# Designing a minibinder for a DUF4258 domain-containing protein

How does a small protein grip a surface that is partly oily and partly charged? At this site on a bacterial DUF4258 domain-containing protein, an isoleucine and a tryptophan sit on strands, bordered by loops rich in lysine, arginine and acidic residues. A partner has to cover the nonpolar patch while making up for the water it strips from the polar groups nearby. All structures and outcomes here are computed by a model, and none has been measured.

Target sequence: MTEVEKFLDDIRSAALKKIIYTQHALDEMNTVEEMISKNEIKQVIFKGEIVEDYPEDKRGHSCLMFGISDKNRPVHVVCSPKKEHLWIITTYIPSKDKWKYDFKTRK

Starting binder, 72 residues: QPRPPYEGPAALPRQLREVGLEGDLVIEDEEILEAYLEWVLDLFTGASREDVERYLRRKAERNRAARRAAAQ

At the outset, the binder's second helix lies across target Ile20 and Trp87, reaching target Lys18, Arg59 and the loop from Lys82 to His85. Its first helix meets target Lys58, and the intervening loop meets target Gln23. Each variant is made from, and compared with, the parent sequence, meaning the best design up to that point.

## 1. Glu31Lys

Glu31, in the binder's second helix, rests against target Lys18 and Ile20 and forms a salt bridge with Lys18. Replacing it with lysine gives a large predicted loss, and the binder can no longer be placed reliably. The likely cause is charge reversal: an attraction becomes a repulsion between two lysines.

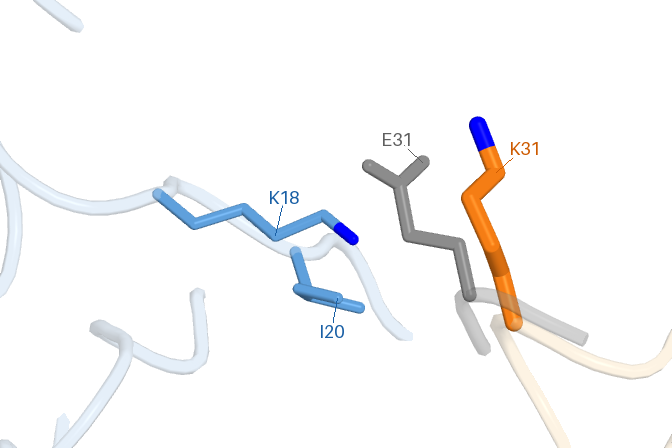
Glu31Lys beside target Lys18 and Ile20, with the old side chain in gray, the new one in orange and target residues in blue. In every panel, a dashed line is a polar contact in that particular model; the text goes by what most predictions agree on, which may be fewer bonds.

## 2. Pro4Tyr

Pro4 lies in the binder's N-terminal loop and has no lasting contact with the target. Tyrosine here is expected to enhance affinity, and it joins the parent sequence.

Tyr4 hydrogen-bonds to the backbone of target Lys58. Binder Glu18 also gains a hydrogen bond to Lys58 through its own backbone, and binder Gln1 gains one to the backbone of target His61. Tyrosine offers reach and a hydrogen-bond donor, both lacking in proline, and may thereby tether the tail to this target loop.

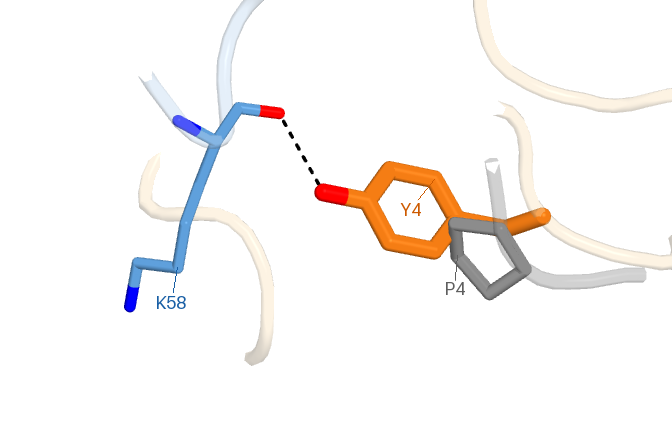
Pro4Tyr near target Lys58.

## 3. Asp42Glu

Asp42, in the binder's second helix, makes a salt bridge with target Lys82. Glutamate keeps the charge and adds one methylene group. The variant is a poorer predicted binder.

The salt bridge survives, and binder Leu21 now meets target Arg59. However, the hydrogen bonds just gained by binder Gln1 and Glu18 disappear, as does the packing of binder Glu38 against Lys82. In this parent sequence, the longer side chain may keep its partner at the price of shifting other contacts.

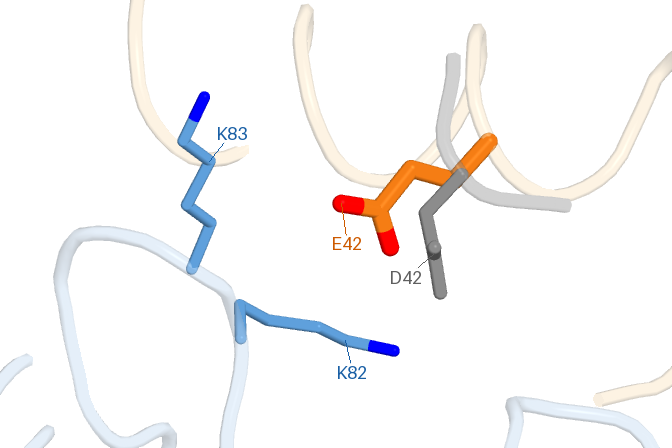
Asp42Glu with target Lys82 and Lys83.

## 4. Tyr36Ala, Glu38Asp and Glu61Arg

Binder Tyr36 leans on target Trp87. Its neighbor in the second helix, Glu38, lies along target Lys82, Lys83 and Glu84, hydrogen-bonding to the backbone of the latter two and to His85. Glu61, in the third helix, has no steady partner on the target. Together the three substitutions are expected to reduce affinity.

Ala36 only grazes Trp87, Asp38 only brushes Glu84 and His85, and Arg61 stays out of the interface. Binder Asp24 moves against target Thr22 and Gln23, and binder Leu25 against Trp87, while binder Glu18 loses its bond to target Lys58 and binder Trp39 its packing against target Arg59. Aspartate may be too short to hold the target loop, but this variant cannot separate the three effects.

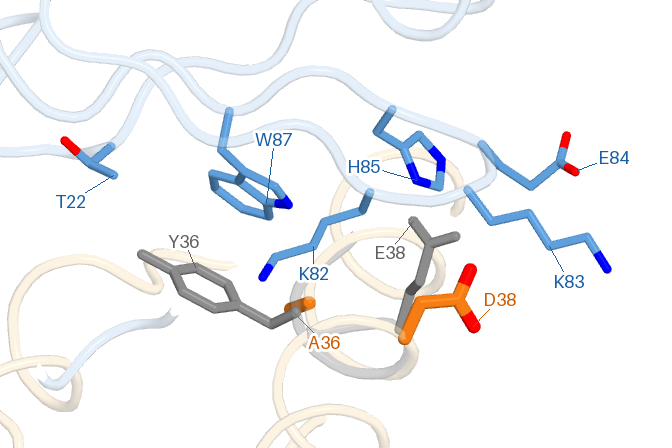
Glu38Asp and Tyr36Ala with target Thr22, Lys82 to His85, and Trp87.

## 5. Val19Leu

In the current parent sequence, Val19 of the binder's first helix makes only glancing contact with target Lys58 and Arg59. The substitution to leucine is expected to hurt.

Leu19 does settle against Lys58, whose hydrocarbon stem is a reasonable partner for it. The contacts therefore leave the result unexplained, and show that closer local packing need not improve the whole prediction.

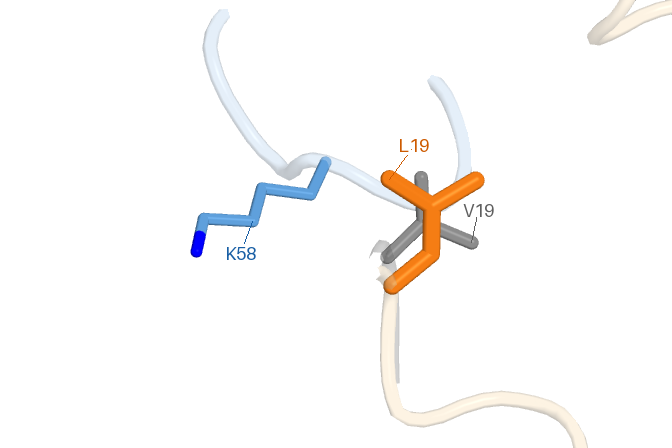
Val19Leu next to target Lys58.

## 6. Ala35Tyr

Ala35 points from the binder's second helix toward target Ile20, His85 and Trp87, touching each. Tyrosine is predicted to be severely damaging, leaving no dependable binding arrangement. If a methyl group already reaches these residues, there is probably no room for an aromatic ring.

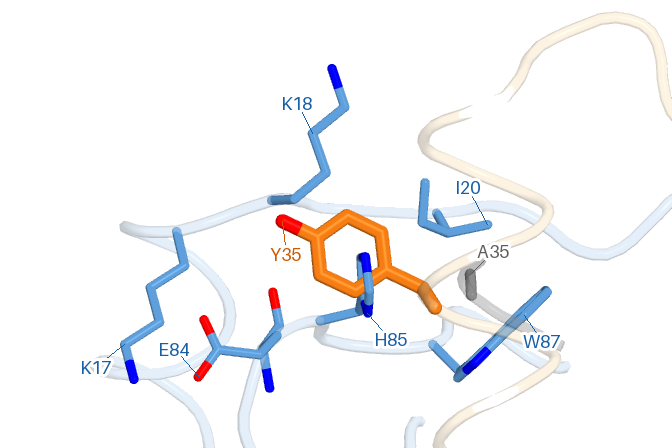
Ala35Tyr laid onto the parent's pose, among target residues including Ile20, His85 and Trp87.

## 7. Ala35His, Trp39Tyr and Asp42Tyr

These substitutions run along one face of the binder's second helix. Ala35 sits against target Ile20, His85 and Trp87, and Asp42 pairs with target Lys82. Between them, Trp39 contacts target Thr22, Arg59, Lys82 and Trp87 and hydrogen-bonds to the Arg59 backbone. The variant is a far poorer predicted binder, and its position on the target becomes uncertain.

Histidine may crowd position 35, Tyr39 lacks the broad indole ring and its NH, and Tyr42 cannot make a salt bridge. Any or all of these could be responsible.

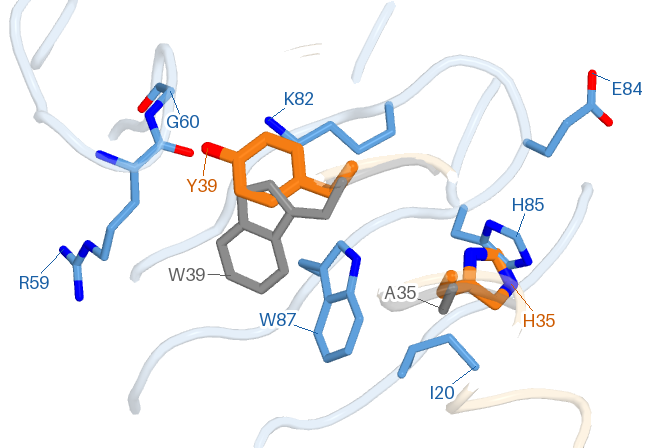
Trp39Tyr and Ala35His laid onto the parent's pose, near target Ile20, Arg59, Lys82, His85 and Trp87.

## 8. Glu38Leu

Binder Glu38 runs along the target's Lys82 to His85 loop, hydrogen-bonding to its backbone and to His85. Leucine is expected to reduce affinity sharply, and no trustworthy complex emerges. Although similar in size to glutamate, leucine has no side-chain hydrogen-bond acceptor, so it probably leaves the loop's polar groups without a partner.

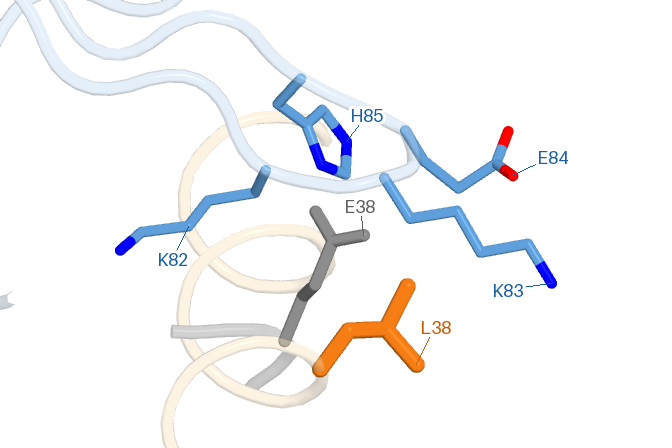
Glu38Leu laid onto the parent's pose, beside target Lys82 to His85.

## 9. Ala35Glu

Binder Ala35, nestled against target Ile20, His85 and Trp87, now becomes glutamate. The predicted loss is large, again without a reliable placement. Glutamate would push a charge into a tight, largely nonpolar space. What it shares with tyrosine and histidine is greater bulk than alanine, so crowding is the simplest explanation covering all three.

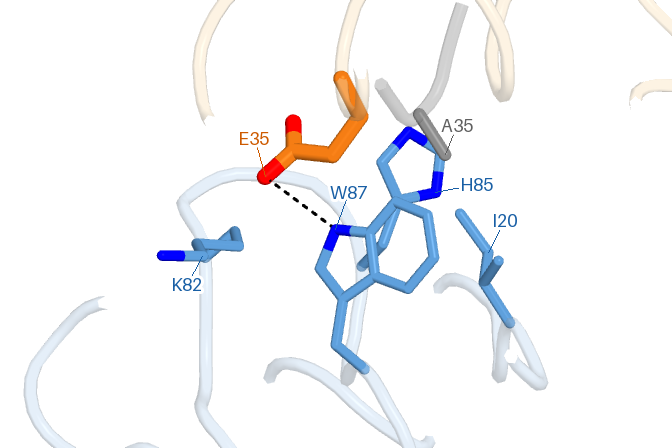
Ala35Glu with target Ile20, Lys82, His85 and Trp87.

## 10. Tyr36Ser

Binder Tyr36 lays its ring against target Trp87. Exchanging it for serine is predicted to be advantageous, and Ser36 is carried forward alongside Tyr4.

Serine hardly reaches Trp87, but binder Leu25 now lies against that ring, and the backbone of binder Ala35 hydrogen-bonds to it. Binder Asp24 also meets target Thr22. These gains come at the cost of binder Glu18's bond to target Lys58 and binder Trp39's packing against target Arg59.

Removing the bulky ring may let the binder's loop settle closer. A similar rearrangement accompanies Ala36 in variant 4, which suggests that the predicted loss there comes from another substitution, plausibly Glu38Asp.

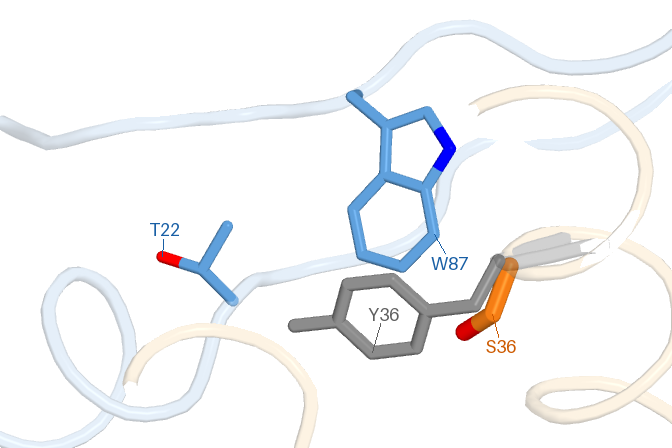
Tyr36Ser near target Thr22 and Trp87.

## 11. Val19Tyr, Ile27Val and Glu38Asp

Binder Val19 now rests against target Lys58, while Ile27, in a binder loop, has no consistent target contact. Binder Glu38 touches target Lys82 and Glu84 and hydrogen-bonds to the Glu84 and His85 backbone and to His85 itself. The combination is expected to hurt badly, and the binder has no well-defined position.

Aspartate's shorter reach is again a suspect. It is not tested alone, however, and the bulk of Tyr19 or the trimming of position 27 could contribute.

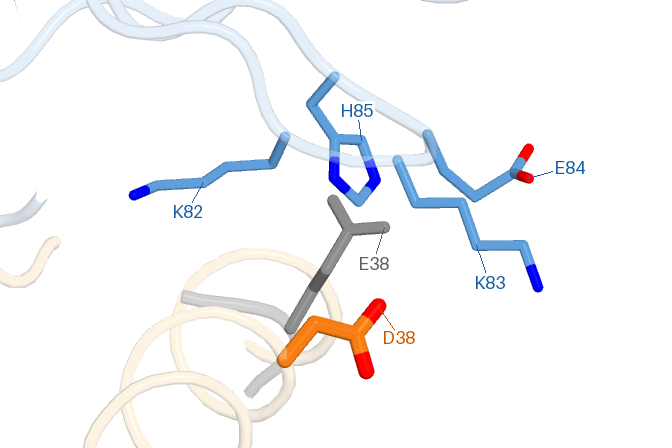
Glu38Asp with target Lys82 to His85.

## 12. Glu28Ala, Glu38Leu and Leu43Glu

Glu28, in a binder loop, skims target Gln23. In the second helix, Glu38 holds the target loop around Glu84 and His85, and Leu43 lies against target Arg59. A large predicted loss follows, with no credible docking arrangement.

Glu38Leu alone has a similar effect in variant 8 and could account for this one. Little can be concluded about the other two substitutions, including whether Glu43 could pair with Arg59.

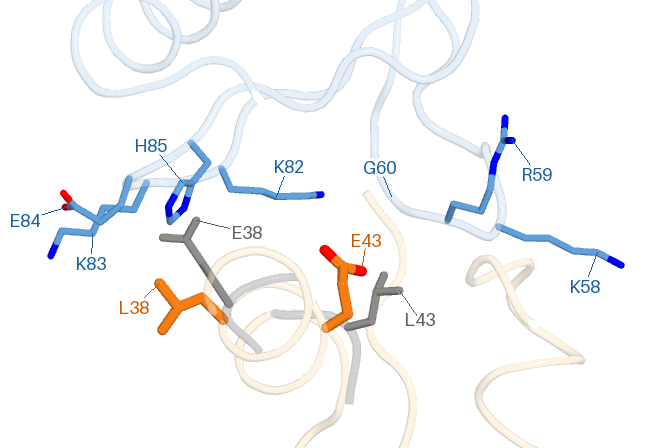
Glu38Leu and Leu43Glu laid onto the parent's pose, near target Lys58 to Gly60 and Lys82 to His85.

## 13. Val19Leu, Ile32Val and Asp42Glu

Binder Val19 contacts target Lys58. In the second helix, Ile32 lightly touches target Ile20 and Trp87, and Asp42 forms its salt bridge with target Lys82. The result is a predicted gain, and all three substitutions enter the parent sequence.

Leu19 stays against Lys58, Val32 just reaches Ile20, and Glu42 lies along Lys82 while keeping the salt bridge. Binder Pro2 gains contact with Lys58, and binder Asp24 hydrogen-bonds to the backbone of target His24. Binder Gln1 loses its bond to target His61, and binder Glu31 its contact with Ile20.

Val19Leu and Asp42Glu each give a predicted loss when made alone in an earlier parent sequence. Ser36, Val32 or their own pairing may alter the fit enough to suit the longer side chains, but this variant credits no single substitution.

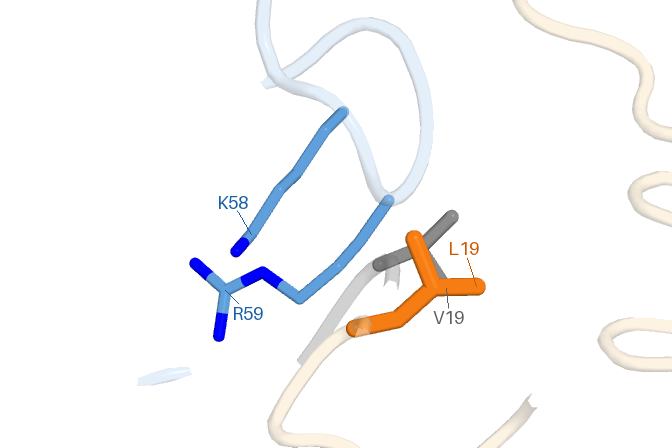
Val19Leu with target Lys58 and Arg59.

## 14. Gly23Ser

Gly23, in the loop between the binder's first two helices, is in marginal contact with target Gln23. Serine is predicted to be tolerated, with essentially no change, and the parent sequence keeps glycine. Ser23 makes the same faint contact, suggesting that a small side chain here neither adds to the interface nor obstructs it.

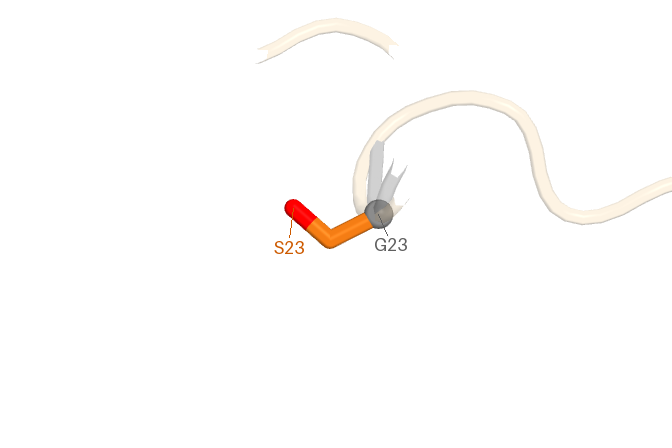
Gly23Ser, with no target residue close enough to be drawn.

## 15. Lys59Leu

Binder Lys59 belongs to the third helix and makes no sustained contact with the target. Leucine here is expected to reduce affinity.

Leu59 also stays clear of the target, and the only new contact is between binder Leu21 and target Arg59. The interface offers no explanation. An indirect effect on the binder's own fold is possible.

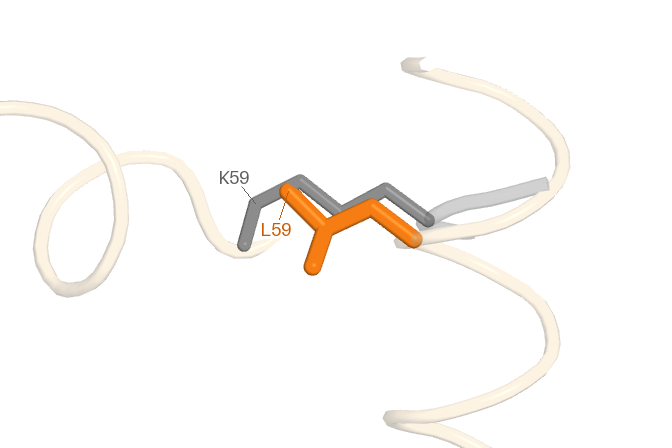
Lys59Leu, with no target residue near enough to show.

## 16. Arg62Glu

Arg62, also in the binder's third helix, likewise has no regular target partner. Reversing its charge is predicted to be strongly damaging.

Glu62 remains outside the interface, while binder Leu21 and Trp39 both gain contact with target Arg59, so the contacts do not account for the loss. The binder has many acidic residues, and removing a positive charge might upset the electrostatics that hold its helices together.

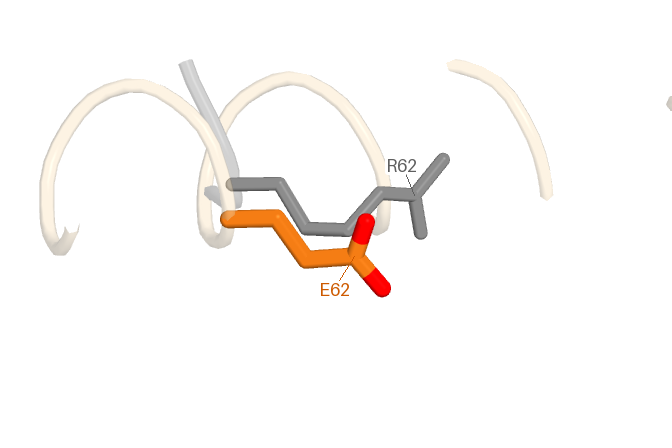
Arg62Glu, too far from the target for any of its residues to be drawn.

## 17. Leu19Val

Binder Leu19 sits against target Lys58, and this substitution restores the original valine. The variant is a poorer predicted binder.

Val19 still touches Lys58, and binder Trp39 regains its packing against target Arg59, so no lost contact explains the result. The reversion does isolate position 19: leucine is favored here, whereas valine is favored in variant 5. The preference appears to depend on the surrounding sequence.

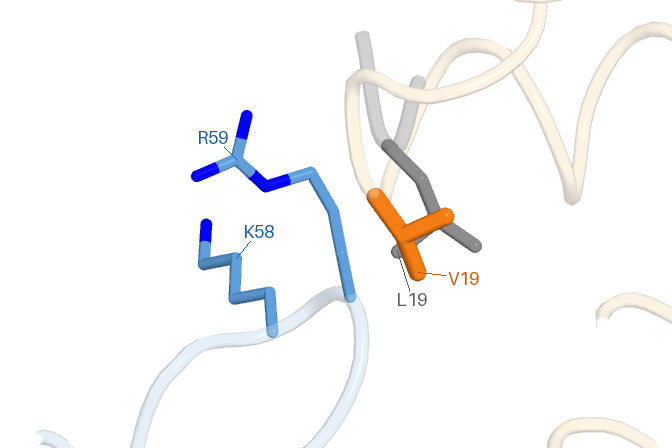
Leu19Val beside target Lys58 and Arg59.

## 18. Gly23Ser, Lys59Leu and Arg62Glu

Of these binder residues, Gly23 grazes target Gln23, while Lys59 and Arg62 have no steady target contact. Combined, the substitutions give a large predicted loss.

The new residues engage the target no more than the old ones, and binder Glu38 loses both its packing against target Lys83 and its hydrogen bond to that residue's backbone. The outcome agrees with the single substitutions, where Arg62Glu is the most damaging in prediction, though the mechanism remains unclear.

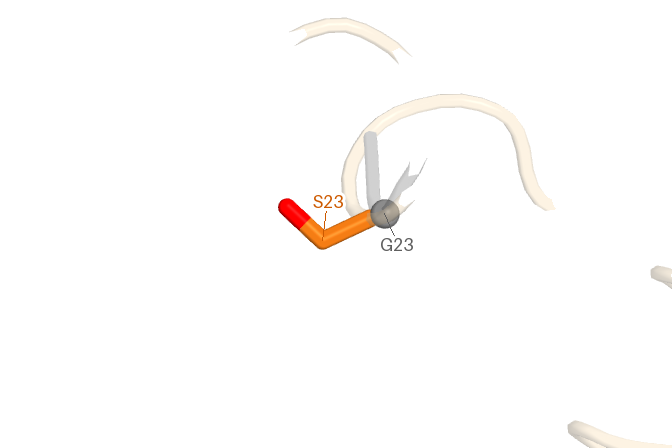
Gly23Ser in the combined variant, with no target residue close enough to appear.

## The final design

The best design is variant 13, which carries Pro4Tyr, Val19Leu, Ile32Val, Tyr36Ser and Asp42Glu. It is a far better predicted binder than the starting sequence, and its interface is modelled with confidence.

Final sequence: QPRYPYEGPAALPRQLRELGLEGDLVIEDEEVLEASLEWVLELFTGASREDVERYLRRKAERNRAARRAAAQ

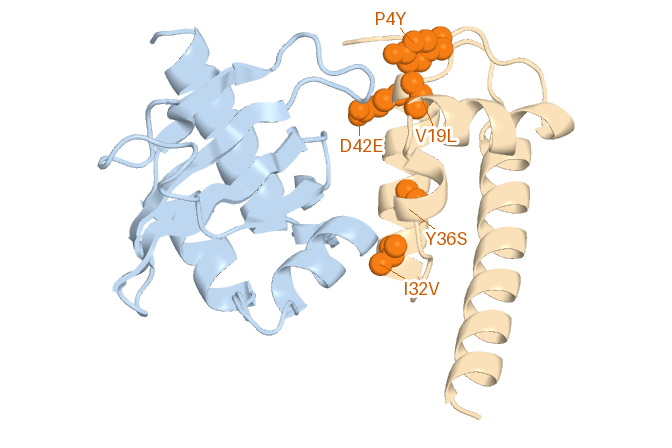
The whole final complex, with the target in pale blue, the binder in pale orange and side chains that differ from the start as orange spheres.

## What this target wants from a binder

The predictions favor an interface carried by the binder's second helix. Position 31 calls for an acid to pair with target Lys18, and position 35 for a side chain as small as alanine against target Ile20, His85 and Trp87. Position 38 calls for glutamate, with the reach and acceptors to hold the target's Lys82 to His85 loop. Binder Trp39 spans target Thr22, Lys82 and Trp87, an acid at 42 pairs with Lys82, and Leu43 meets target Arg59, although Trp39 and Leu43 are never varied alone.

Around this core, the predictions favor a small residue at binder position 36, which appears to let binder Leu25 reach target Trp87 and binder Asp24 approach target Thr22 to His24. Target Lys58 is well served by binder Tyr4 at its backbone and an aliphatic side chain at binder position 19. The best length at positions 19 and 42 depends on context, with leucine and glutamate in the final design.

The predictions argue against a positive charge at binder position 31, bulk at 35, and a nonpolar or probably even a shorter side chain at 38. They also favor keeping binder Lys59 and especially Arg62, even though neither makes steady contact with the target.